# Fitting a minibinder to a MarR regulator

The starting design is a helical, 91-residue minibinder set against a MarR family transcriptional regulator from Mesorhizobium. All structures and binding effects here come from prediction, not measurement.

Target sequence: MPLSREEPPKKPPLIGALLRVPAMAIHRKLIRDLRASGFEDLSPPHMAVIQYPGPDGLRPSALAERAAMSKQAMNQLLKTLEAMGYITRSAAPDESGGTVVHFTDRGRAAYQKMADILLDVEREWAQELGQKRFTELKTLLGDLWDTPLIR

Starting design: MSKKDKEFVEKATKLAKDLAAAMRDPIAEEYLLYFIEQFAQGNISKKEAIDILLHLAKPFQGFMKASGEYEKEVEKRFKEFFDYLKKVKAE

Co-folded model of the target and the binder:
Amino acid sequence: MPLSREEPPKKPPLIGALLRVPAMAIHRKLIRDLRASGFEDLSPPHMAVIQYPGPDGLRPSALAERAAMSKQAMNQLLKTLEAMGYITRSAAPDESGGTVVHFTDRGRAAYQKMADILLDVEREWAQELGQKRFTELKTLLGDLWDTPLIR
Amino acid sequence: MSKKDKEFVEKATKLAKDLAAAMRDPIAEEYLLYFIEQFAQGNISKKEAIDILLHLAKPFQGFMKASGEYEKEVEKRFKEFFDYLKKVKAE
Repeated sequence: MPLSREEPPKKPPLIGALLRVPAMAIHRKLIRDLRASGFEDLSPPHMAVIQYPGPDGLRPSALAERAAMSKQAMNQLLKTLEAMGYITRSAAPDESGGTVVHFTDRGRAAYQKMADILLDVEREWAQELGQKRFTELKTLLGDLWDTPLIR
Repeated sequence: MSKKDKEFVEKATKLAKDLAAAMRDPIAEEYLLYFIEQFAQGNISKKEAIDILLHLAKPFQGFMKASGEYEKEVEKRFKEFFDYLKKVKAE
């Protein structure tokens, strides 16, 4: 007799878990490998600022909105990243009296390294799933990217 | 730091770690602990830290519900976390 007859089957994961769990695995690898590459002072909240598409030309309020963070949280992250040498602030070009954020050379180096690590993730996943199936996965996700369901 | 401030850091840290463990989410742990540490270092006020933590934890709760991972243990840890922070904020 199969042993599984005595327990109800677990519900299959819904699409939220199917997306969240692999995304968390990508995020863990990103942090680990970025730190191993000489960016040991970065922590996960800093990634909200320095990952794609980066902070260049954006106001702190726009970064807060993009990251789904309070203005207080984003201001603190930006202060820390500036002290650590990843970003600078300058006067906003529209003369509003506010500031805009830009990468330093170190910030751009971290950003570029993150891109390299993400390409490694894609190679690893394509190896695990097969290139054809991985490409189909990316195509399906890309098809959603520009729809009102996401944007 | 005052005695009350040290108690806040210790308790908030414990609750954040318990919550993140229940979520099986070490990244969420680092987010929550980052802002507790910013308070401990004197970079933000206790009120600011609490507001930030509450603002961060709400989307975490939503993701766990949407993913079907909002089980009894996870629900308990979110309740403990929210209740404690709201209590301290009201003091």

The binder's helix 2 supplies much of the interface, laying Y31, Y34 and F35 across a largely nonpolar patch formed by target P44, P45, M69, A73 and L77. Helix 3 adds I52 and H55 alongside, while the binder's loop residues D25 and E69 form salt bridges with target R20.

Each variant is built on the best design so far, called the template, and compared with it. Replacements always refer to the binder.

## The aromatic face of helix 2 and its surroundings

What does Y31R/F35L do? In helix 2, Y31 rests against target P44, P45 and M69 and hydrogen-bonds to the P44 backbone, while F35 covers target A73 and L77.

Prediction: The variant is far less likely to bind, by the model, and no reliable bound arrangement emerges. Losing two rings and bringing a charge to a nonpolar patch probably undermines the fit, though neither replacement can be blamed alone.

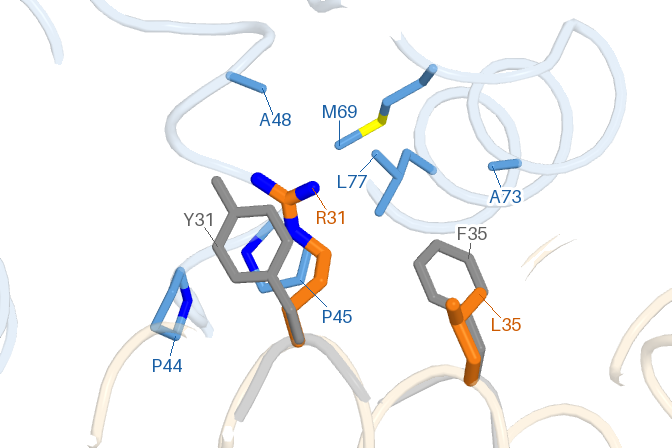
Y31R/F35L laid onto the template's pose near target P44, P45, M69, A73 and L77, with old side chains gray, new ones orange and target residues blue. Only one of the repeated predictions is pictured each time, with dashes for its possible hydrogen bonds; the discussion ignores those that don't recur across predictions.

How does Q61K/F63M fare in helix 3? Q61 has no lasting contact with the target, and F63 only grazes target R20.

Prediction: Expected affinity is about unchanged, and the template stays. K61 finds no steady partner, while M63 settles against target R20. Hydrogen bonds appear elsewhere, to target A17, R20 and Q72, but the extra contacts bring no evident benefit.

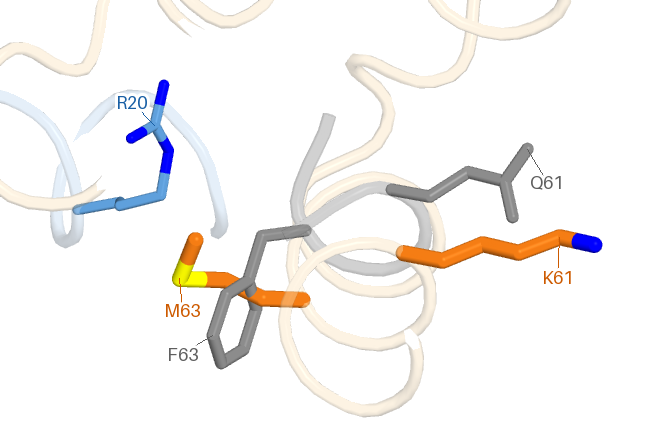
Q61K/F63M, shown with target R20.

What happens with Y34F? This helix 2 tyrosine lies against target P45 and L77 and hydrogen-bonds to target H46.

Prediction: The replacement is expected to enhance affinity, and it enters the template. F34 keeps both packing partners and adds target T80. The H46 bond goes, as do binder Y31's bond to the target backbone and binder I27's contact with target R28. The site may favor a plain ring because a buried hydroxyl does not repay the cost of leaving water.

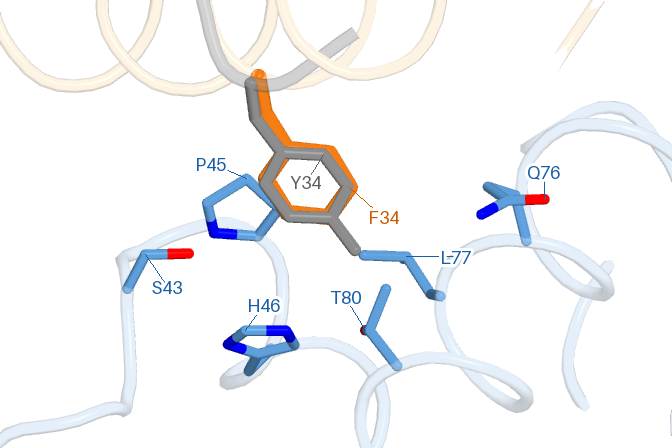
Y34F among target P45, H46, L77 and T80.

What about I27H/N43H? Binder I27, early in helix 2, now touches target H27 and P44, while the loop residue N43 brushes target Q76.

Prediction: This pair comes out far behind and is dropped. The binder's new H27 keeps target P44 but loses the target's own H27, and binder H43 remains marginal. Trading a hydrophobic side chain for a polar ring at 27 is a plausible cause, although it is not tested alone.

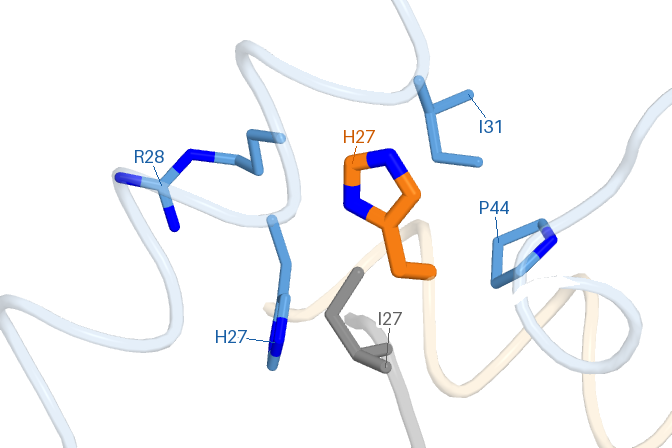
Binder I27H beside target H27, R28, I31 and P44.

## Where helices 2 and 3 meet the target

How does Y31W/I52Y compare? Y31 contacts target P44, P45 and M69, and I52, in helix 3, sits against target Q72 and A73.

Prediction: The variant is expected to reduce affinity sharply, so the template stands. Both new rings retain the old partners, W31 adds target A48, and binder F35 reaches target M69. These contacts do not explain the loss; perhaps the extra bulk strains an already close fit.

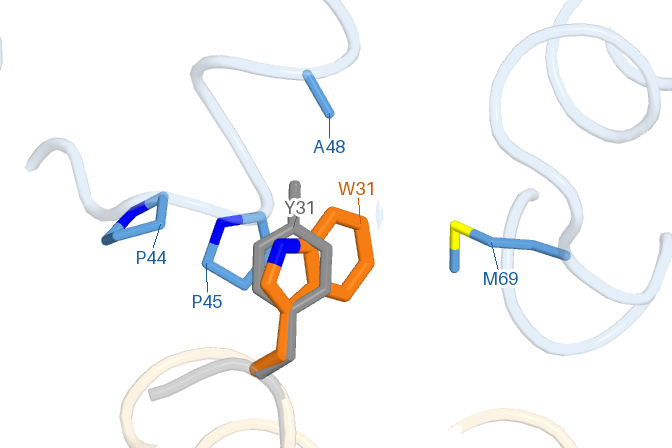
Y31W with target P44, P45, A48 and M69.

What follows from A22Y/E48Y? A22, in helix 1, makes no consistent target contact, and E48, in helix 3, just reaches target Q72.

Prediction: Binding becomes much less likely, by the model, and neither tyrosine is kept. Y48 leans on target Q72, while Y22 has no steady partner. The interface offers no clear explanation, and the cost could lie within the binder's own fold.

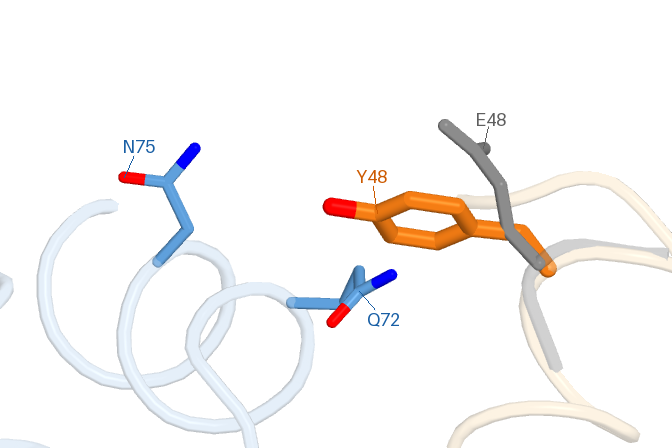
E48Y near target Q72 and N75.

Where does F34Y/E71D land? F34 nestles against target P45, L77 and T80, whereas the loop residue E71 has no regular target contact.

Prediction: It falls behind the template and is set aside. Y34 hydrogen-bonds to target H46 and T80, and D71 stays unengaged. Although D71 could contribute, the result agrees with the earlier preference for phenylalanine over tyrosine.

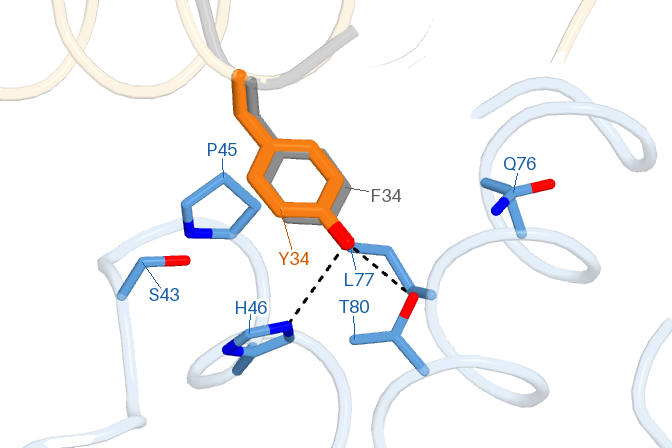
F34Y amid target P45, H46, L77 and T80.

What is the effect of H55F? In the template, this helix 3 histidine rests on target S70.

Prediction: The replacement is expected to reduce affinity, so H55 stays. F55 touches both M69 and S70 on the target. Histidine's smaller, polar ring may be a better neighbor for the serine and the loop backbone around it.

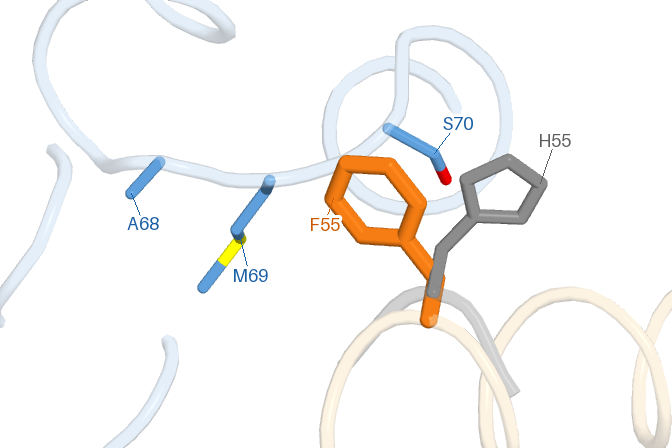
H55F beside target A68, M69 and S70.

## Around target R28, A68 and Q76

What does P26D/P59N change? P26, at the start of helix 2, skims target R28, and P59, in helix 3, has no stable target partner.

Prediction: This variant comes out ahead and becomes the template. D26 lies against target R28 and forms a salt bridge with it, while N59 hydrogen-bonds to the backbone of target A68. Either contact might help, but so might removing proline, which restricts the backbone and lacks the amide hydrogen used in helical bonding.

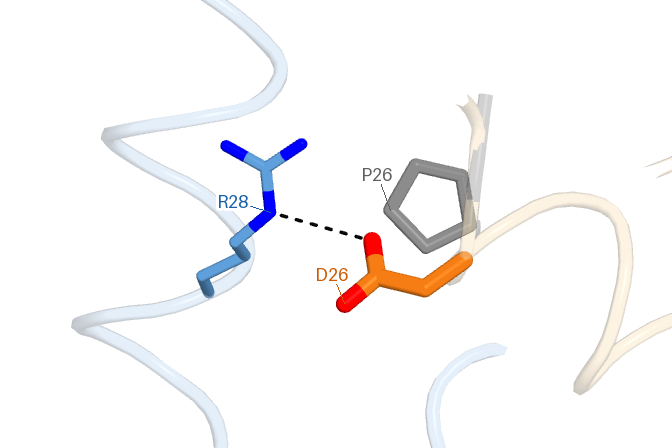
P26D with target R28.

How does M23E/Q38N turn out? M23, in helix 1, lightly touches target R20. Q38, in helix 2, both packs against and hydrogen-bonds to target Q76.

Prediction: The pair is less likely to bind, by the model, and is discarded. N38 keeps both kinds of contact, and E23 gains a backbone hydrogen bond to target R20. The contacts leave the decline unexplained, though asparagine's shorter reach could worsen the geometry.

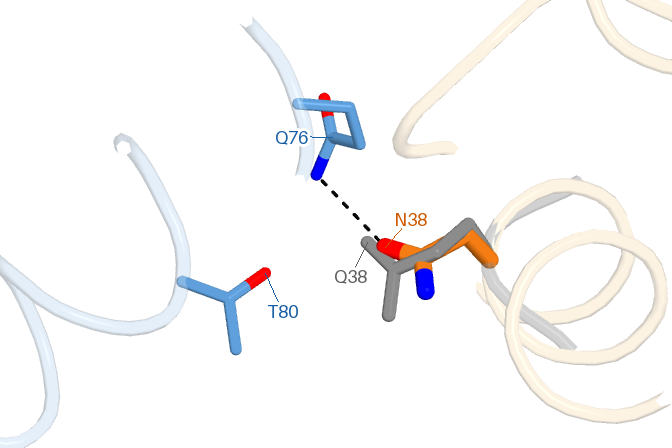
Q38N near target Q76 and T80.

What comes of E48T? The helix 3 glutamate has only a glancing contact with target Q72.

Prediction: The variant runs level with the template, which keeps E48. T48 sits against target Q72, and binder M23 gains a backbone hydrogen bond to target R20. The negative charge at 48 appears dispensable.

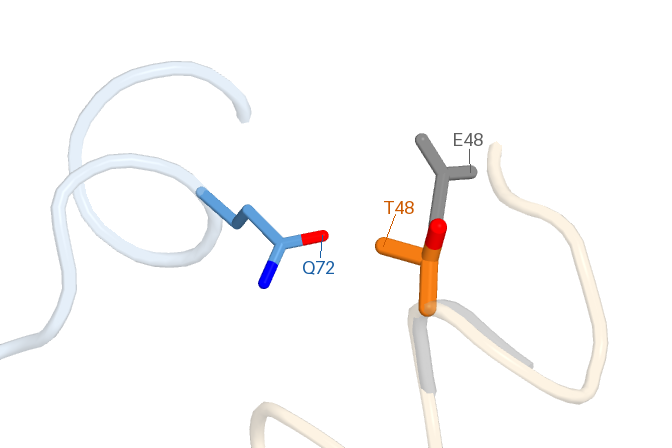
E48T next to target Q72.

Does N59G make a difference? In helix 3, N59 holds the hydrogen bond to the backbone of target A68.

Prediction: Expected affinity hardly moves, and N59 is retained. Glycine has no lasting target contact, so that hydrogen bond probably does not account for the gain from P26D/P59N.

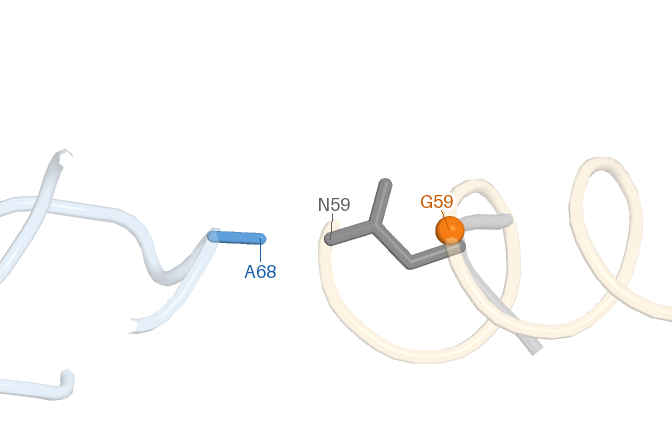
N59G beside target A68.

How does the template respond to F34W/M64Y? F34 contacts target P45, L77 and T80, while M64, in helix 3, grazes target R20.

Prediction: The two designs are about equally likely to bind, by the model, and the template holds. W34 adds target H46 and Q76, and Y64 packs against and hydrogen-bonds to target R20, while binder F35 loses its contact with target Q76. Position 34 seems to have room for a larger ring, unless the replacements offset each other.

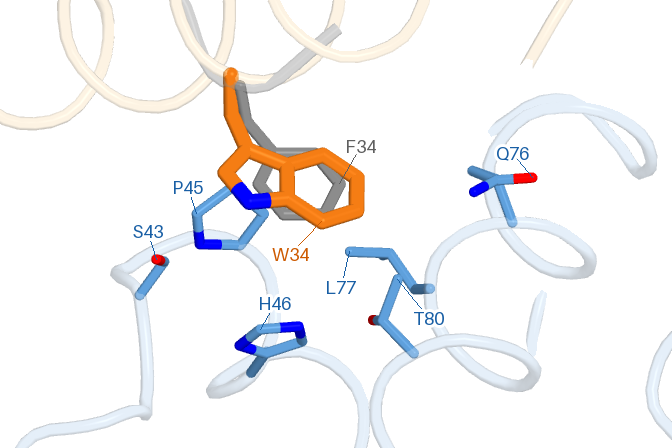
F34W among target P45, H46, Q76, L77 and T80.

What does N43T do in the loop after helix 2? N43 makes only faint contact with target Q76.

Prediction: Modelled affinity is much the same, and the replacement is not adopted. T43 hydrogen-bonds to Q76, but a bond at the rim may simply substitute for one with water.

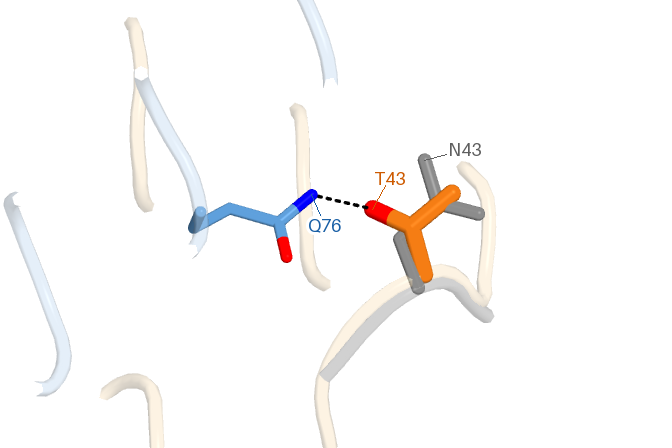
N43T with target Q76.

## The arginine contacts and their neighbors

What happens with D26W? Binder D26 lies against target R28 and pairs with its positive charge.

Prediction: The variant roughly ties with the template, so D26 remains. W26 spreads over target H27, R28 and P44, while binder Y31 loses touch with P44. Broader packing may compensate for the salt bridge, or the bridge may matter less than the absence of proline.

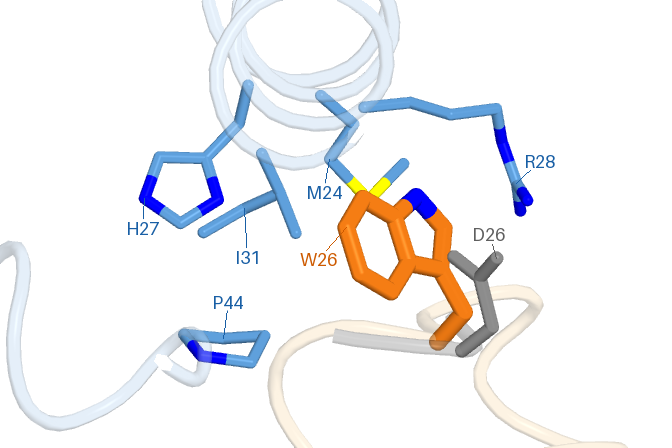
D26W near target H27, R28 and P44.

How does Q38N/E69T fare? Q38 packs against and hydrogen-bonds to target Q76. The loop residue E69 touches target A17 and forms a salt bridge with target R20.

Prediction: The pair is expected to reduce affinity and is not kept. N38 preserves its contacts, but T69 scarcely reaches either partner, and binder D25 also loses its bridge to R20. Losing both charge pairs is a likely cause, although Q38N, present in two variants that fall behind, may contribute.

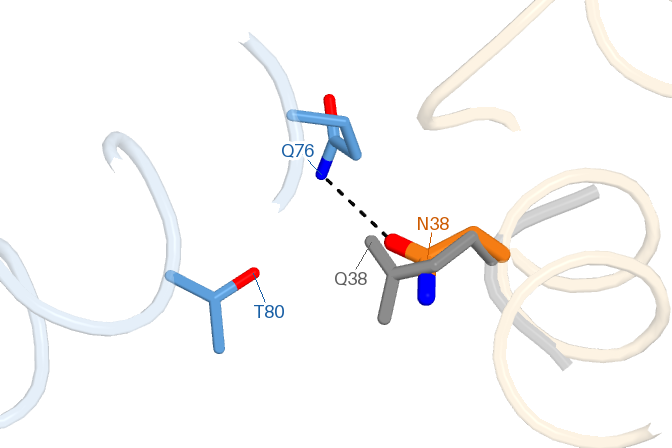
Q38N, from Q38N/E69T, beside target Q76 and T80.

## The whole interface

The best design carries P26D/Y34F/P59N. It comes out far ahead of the start in the prediction, with a confidently modelled interface.

Final design: MSKKDKEFVEKATKLAKDLAAAMRDDIAEEYLLFFIEQFAQGNISKKEAIDILLHLAKNFQGFMKASGEYEKEVEKRFKEFFDYLKKVKAE

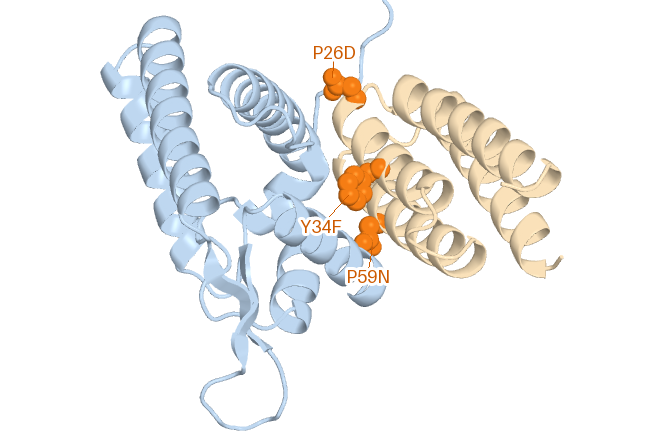
The final complex, with the target pale blue, the binder pale orange and the side chains of P26D/Y34F/P59N as orange spheres.

The predictions favor an aromatic face on helix 2: Y31 against target P44, P45 and M69, F34 against target P45, L77 and T80, and F35 against target A73 and Q76. The clearest single preference is for phenylalanine over tyrosine at 34. Binder I27 and I52 flank this face with aliphatic packing.

Around it, the favored design is polar, with H55 by target S70, Q38 at target Q76, and acidic D25 and E69 at target R20. Replacing the binder's prolines at 26 and 59 together is favored, but the choice of side chain looks loose: aspartate or tryptophan serves at 26, and asparagine or glycine at 59.

The changes most to avoid, each judged only as a pair, are Y31R/F35L, I27H/N43H, and the bulkier Y31W/I52Y and A22Y/E48Y. Extra contacts alone are a poor guide to predicted affinity. This target appears to want well-fitted rings on its nonpolar patch, with polar and acidic partners around the edge.